Mutating a minibinder against the ribonuclease P protein component

The target was the ribonuclease P protein component from an unclassified Oleiphilus.

Target sequence: MYSSFKFPKSTRLLKSSDYSDVFESVDIRVSSKHYLMLTRSLNNSDSRLGIIVAKKNVKLAVQRNRIKRLLRESFRTKRSSLPNLDIIVLAKKGADLSSSKECTQELDYLWRKLVRKTSQNKSDKKTKSARTS

Starting minibinder sequence: DEEQEELRRELRESARALRRVIRGIRRSGSASAAQRRALLELLGEFYLAYAELDDPSEEESADLDAFVRFHRRVMEQQ

Co-folded model of the target and the binder:
Amino acid sequence: MYSSFKFPKSTRLLKSSDYSDVFESVDIRVSSKHYLMLTRSLNNSDSRLGIIVAKKNVKLAVQRNRIKRLLRESFRTKRSSLPNLDIIVLAKKGADLSSSKECTQELDYLWRKLVRKTSQNKSDKKTKSARTS
Amino acid sequence: DEEQEELRRELRESARALRRVIRGIRRSGSASAAQRRALLELLGEFYLAYAELDDPSEEESADLDAFVRFHRRVMEQQ
Repeated sequence: MYSSFKFPKSTRLLKSSDYSDVFESVDIRVSSKHYLMLTRSLNNSDSRLGIIVAKKNVKLAVQRNRIKRLLRESFRTKRSSLPNLDIIVLAKKGADLSSSKECTQELDYLWRKLVRKTSQNKSDKKTKSARTS
Repeated sequence: DEEQEELRRELRESARALRRVIRGIRRSGSASAAQRRALLELLGEFYLAYAELDDPSEEESADLDAFVRFHRRVMEQQ
């Protein structure tokens, strides 16, 4: 119940091909010490999030679940400032060694970096389209 | 340099693991839930290394394309 209200299905990459769609066409990627974000621009009304925390990188299930929870909460608070994107976040080795506060701070930094790059890409695309069209 | 070579080694390792899982799925004709999860995690590992490469080779780029296409095919069968 709590997860449904905080992270509704409309904001999750739930369909079987959703991850493949992003992997096939990454428009923007941003990276930090413990996370990689791959994004694809869409005509959707909402941004959507998919999370990959591989057992190879984070051995303990409780830690994988904690990281997923922190990612979902971080996304929920930033979603309104994002353009309509499908986003895959991949956890790197060592992500479980960060405290929850450190994780949240690192994710906040990544979201700001993503917003900056989406604004820059929109400006560049608009300029190129006006020039070539 | 040393970091780029380490990334290429990680890329080759994840590619080998992906090919092994793909071969198993092709042999059986379908992907189990465990195999679908393994594909997703291994594709993620491949991409983590790939995204950090300065100059991916034609072979490395082709591998990514093939793995992503195979993953899509498997996931559309759900």

All structures and binding outcomes described here came from computation, and none was measured.

The first candidate, E45H in the binder's second helix, was expected to weaken binding. The glutamate had hydrogen-bonded to target N57, and histidine kept that bond while settling against target K56. Elsewhere, binder A51 lost touch with target L36, and binder E52 with target S31. Removing a negative charge beside a lysine-rich target loop may have been the cost. The starting sequence remained the working design.

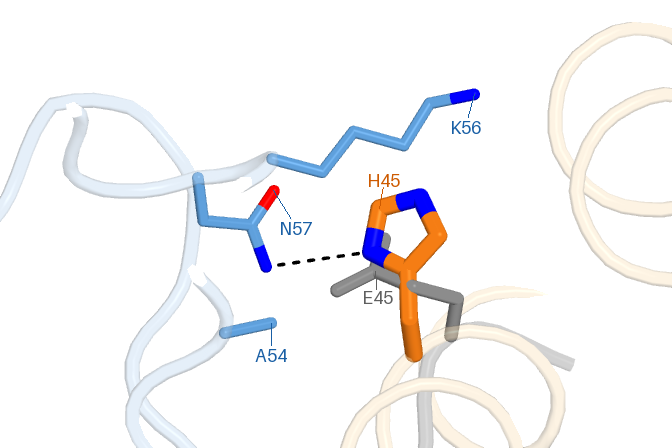
E45H near target A54, K56 and N57, with the old side chain in gray, the new one in orange and target residues in blue. In every panel, a dashed line is a polar contact in that particular model; the text counts only contacts that most of the models share.

Judged against the working design, the S61N candidate had a far firmer predicted hold on the target. Neither serine nor asparagine at this site in the third helix made lasting contact with the target, so the contacts did not explain the gain. S61N was carried forward into the working design.

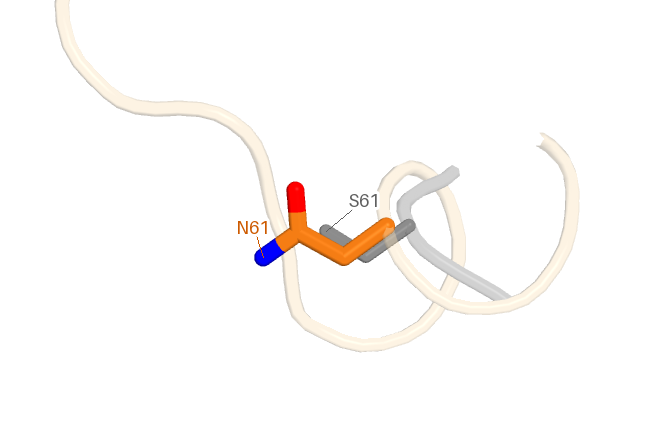
S61N, with no target residue close enough to be drawn.

When H71R was introduced into the third helix, predicted binding declined. Histidine had hydrogen-bonded to target S20. Arginine did so too and also reached the backbone of target S16. The added bond was evidently not enough, perhaps because a long, flexible, charged side chain suited this spot less well than a compact ring. H71 stayed.

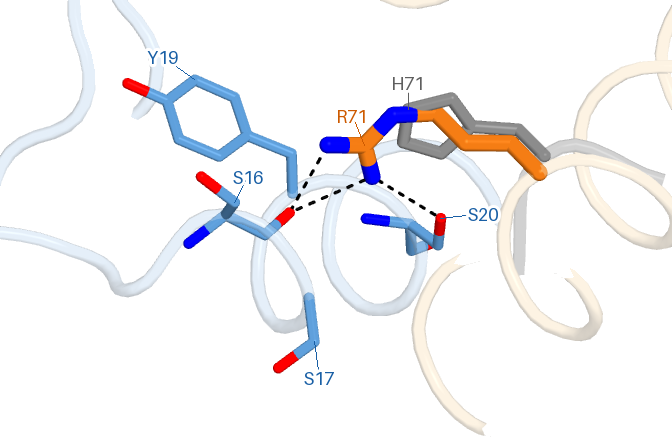
H71R near target S16, S17, Y19 and S20.

Of the working design and the E45R candidate, the better predicted binder was the working design. Arginine gave up the hydrogen bond to target N57 and lay against target A54 and K56, close to the lysine's positive charge. Binder E13 gained a salt bridge to that lysine, and binder E41 a hydrogen bond to the backbone of target K55. Together with the histidine result, this suggested that the basic loop preferred an acidic partner at position 45.

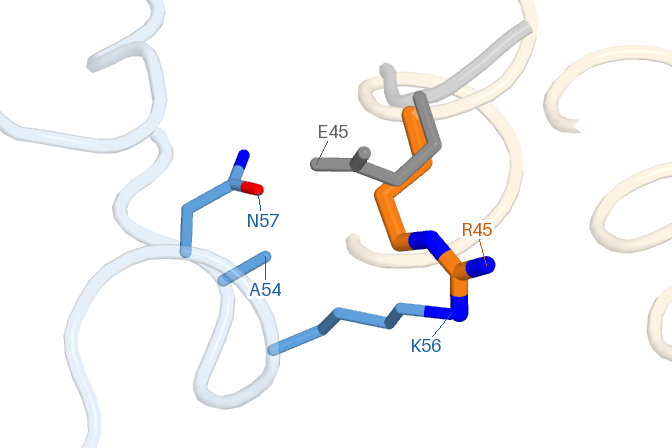
E45R near target A54, K56 and N57.

The modelled outcome for L40E, compared with the working design, was a loss. Leucine in the second helix had rested on target Y19 and I52. Glutamate retained only the tyrosine, which binder H71 now also touched. A carboxylate was probably a poor replacement on this hydrophobic patch, since it is costly to pull away from water. The mutation was dropped.

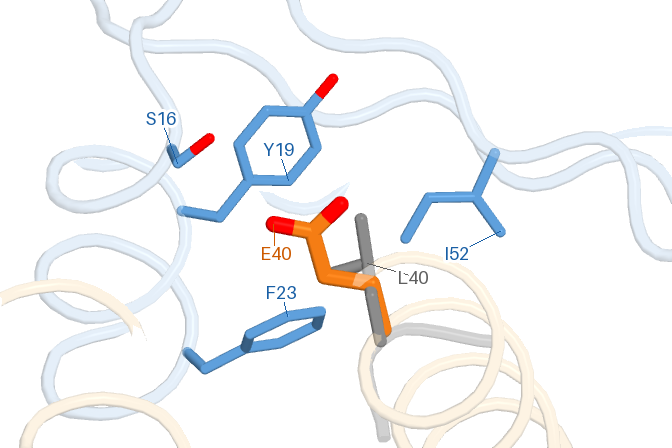
L40E near target S16, Y19, F23 and I52.

L43N, a helical turn further along, was predicted to weaken binding. Both leucine and asparagine lay against target F23. Binder H71 traded its hydrogen bond with target S20 for contact with F23, while binder R72 packed against target E24 and binder E13 paired with target K56. The likely lesson was that a polar amide could occupy the space beside an aromatic ring without matching leucine's hydrophobic contribution.

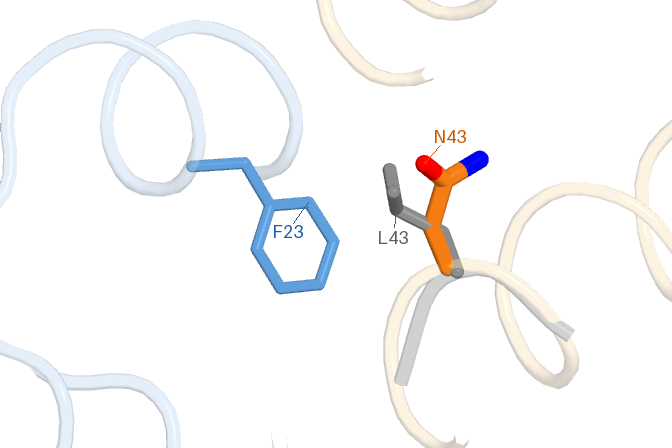
L43N near target F23.

Next to the working design, the E52N candidate's modelled grip was far looser. The glutamate, in the second helix, had formed a salt bridge with target K92. The shorter, neutral asparagine found no stable partner, and binder L48 also lost contact with K92. The charge pair may therefore have both attracted the lysine and held it against the leucine.

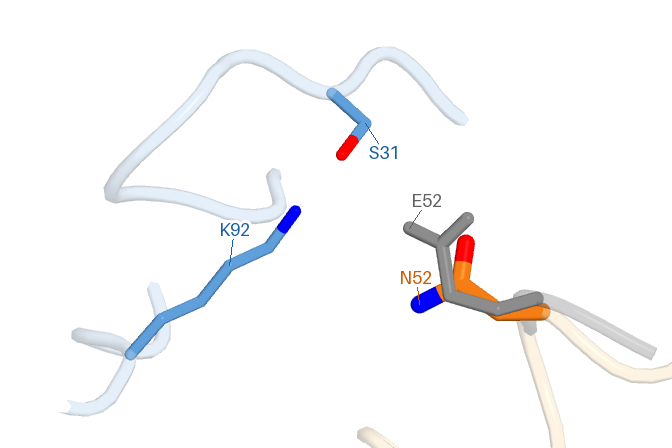
E52N near target S31 and K92.

With L48R in the second helix, predicted binding fell sharply. Leucine had nestled against L36 and L90 on the target's strands and against K92 in the adjoining loop. The candidate could not be placed reliably on the target, so its new contacts were unknown. A bulky positive group would plausibly be unwelcome among leucines and beside a lysine.

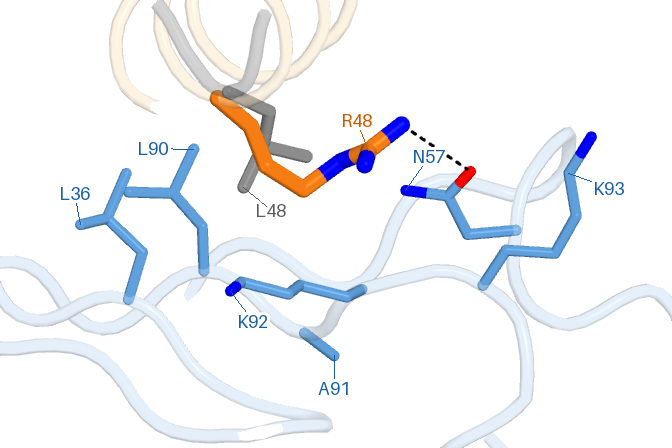
L48R near target L36, N57, L90, A91, K92 and K93.

Between the working design and L48N, the prediction favored the working design by a wide margin. Asparagine only grazed target L36, N57, L90, A91 and K92, where leucine had packed properly. Because this residue was neutral and fairly small, excess charge or bulk could not explain both losses. The site appeared to need a nonpolar side chain.

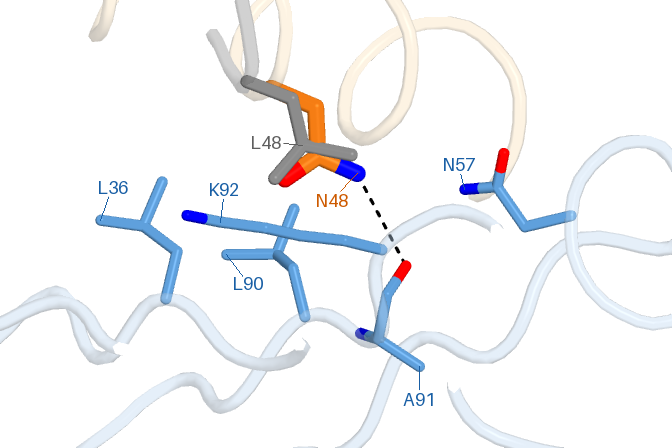
L48N near target L36, N57, L90, A91 and K92.

For Y47I, the computed outcome against the working design was a wash. Tyrosine in the second helix had spanned target F23, V26 and L38. Isoleucine reached only F23, which binder L40 now contacted as well. Hydrophobic cover of that phenylalanine may have mattered more than the tyrosine's wider reach. With no gain, Y47 was retained.

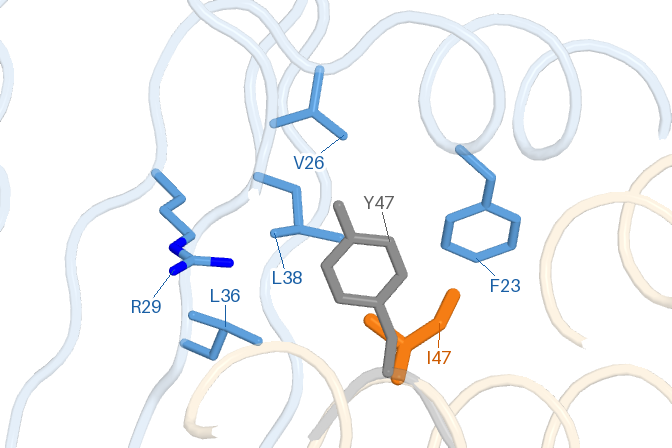
Y47I near target F23, V26, R29, L36 and L38.

A51E was expected to weaken binding greatly. In the working design, this second-helix alanine sat against target R29. Glutamate formed a salt bridge with that arginine and pressed on target L36, while binder Y47 gained a hydrogen bond to the backbone of target F23. These additions looked attractive, but fitting a larger, charged group beside a leucine may have cost more than they returned.

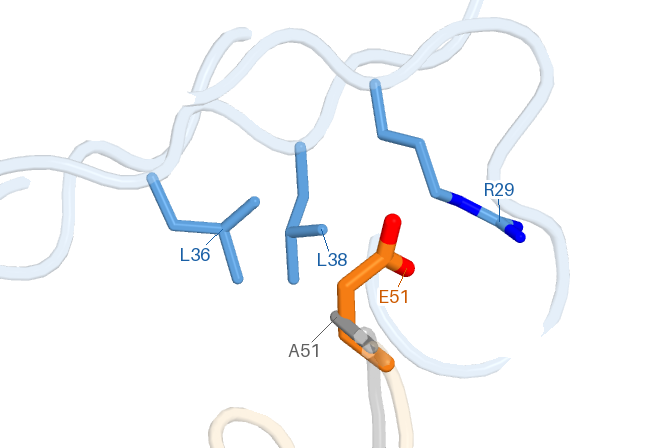
A51E near target R29, L36 and L38.

Judged against the working design, A51S also had a looser predicted hold. Serine merely brushed target R29 and L36, in place of alanine's closer contact with R29. Since even a small hydroxyl was disfavored, polarity seemed to be a problem at this position, apart from size. Serine's weaker tendency to form a helix may have contributed.

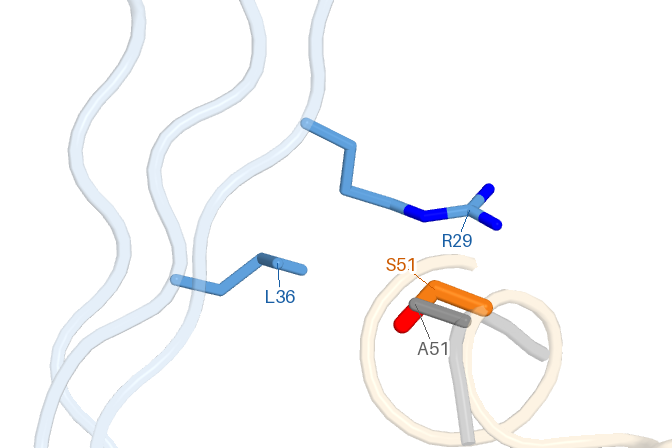
A51S near target R29 and L36.

When D65R was introduced into the third helix, predicted binding improved. Neither the aspartate nor the arginine engaged the target consistently, leaving no direct contact to account for the result. An effect on the binder's own fold or charge distribution was possible but unproven. D65R joined S61N in the working design.

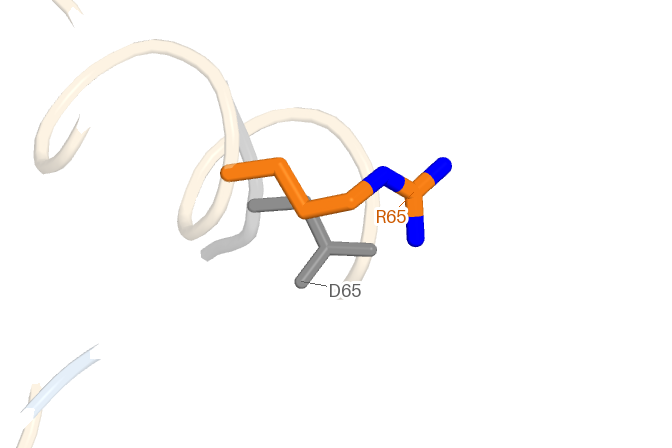
D65R, with no target residue near enough to be shown.

Of the updated working design and the L48A candidate, the working design was predicted to bind better. Alanine made only glancing contact with target L36 and lost leucine's packing on target L90 and K92. The penalty was milder than those seen earlier for arginine and asparagine, suggesting that underfilling this hydrophobic site was less damaging than putting a polar group in it.

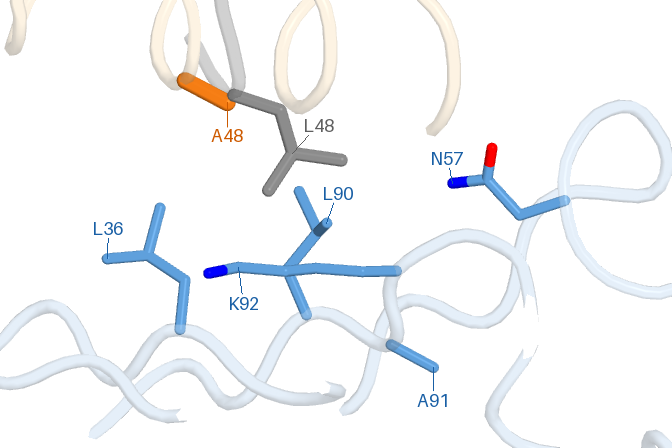
L48A near target L36, N57, L90, A91 and K92.

The modelled result of R72G, relative to the working design, was essentially a tie. Arginine in the third helix had formed salt bridges with target D21 and E24, along with packing and a backbone hydrogen bond at target S20. Glycine kept only a faint touch on S20. The salt bridges may have been worth little because water competes well for exposed charges. R72 was kept, as nothing was gained.

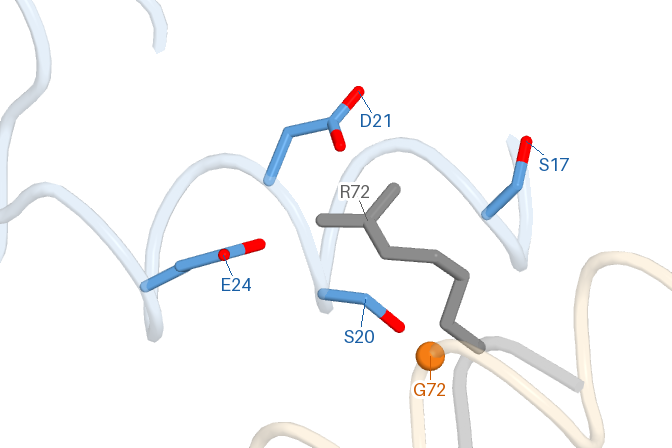
R72G near target S17, S20, D21 and E24.

E52L was predicted to weaken binding. Leucine lost the salt bridge to target K92 and made no persistent contact of its own, while binder A51 lost a backbone hydrogen bond to target R29. With both a polar and a hydrophobic neutral replacement disfavored, the negative charge seemed to be what position 52 supplied. The mutation was not adopted.

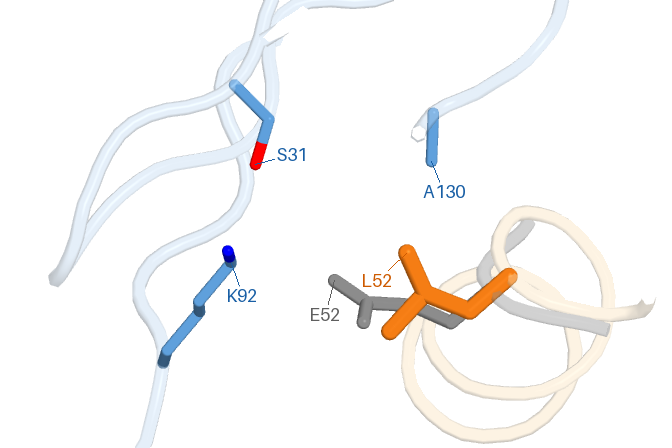
E52L near target S31, K92 and A130.

The best design overall carried S61N and D65R. It was predicted to bind far better than the starting sequence, with a confidently modelled interface.

Final sequence: DEEQEELRRELRESARALRRVIRGIRRSGSASAAQRRALLELLGEFYLAYAELDDPSEEENADLRAFVRFHRRVMEQQ

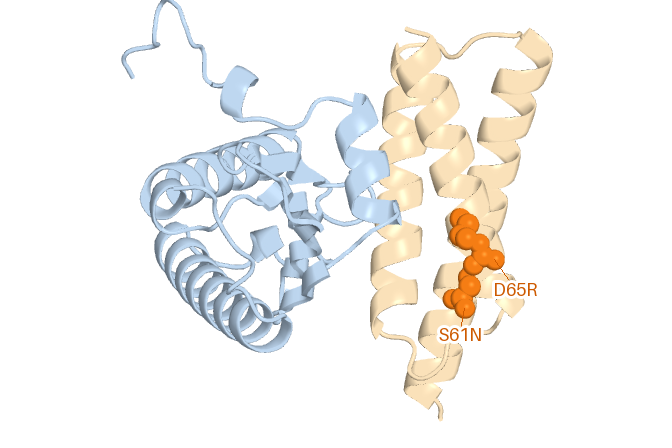
The final complex, with the target in pale blue, the binder in pale orange and the side chains that differ from the start as orange spheres.

For this target, the predictions favored a nonpolar face on the binder's second helix: L48 against target L36, L90 and K92, L40 against target Y19 and I52, L43 against target F23, and a small alanine at 51 beside target R29. Position 47 accepted either tyrosine or isoleucine. Around that face they favored acidic residues, with E52 paired to target K92 and E45 beside target K56 and N57. In the third helix, histidine was preferred to arginine at 71, next to target S20, whereas the side chain at 72 appeared dispensable. Binder E41, V68 and M75 also touched the target but were not tested. Asparagine at 61 and arginine at 65 were favored without any lasting target contact.

The predictions argued against polar or charged residues at 40, 43, 48 and 51, against shrinking L48, and against removing the negative charge at 45 or 52. A new hydrogen bond or salt bridge was not, by itself, a sign of better predicted binding.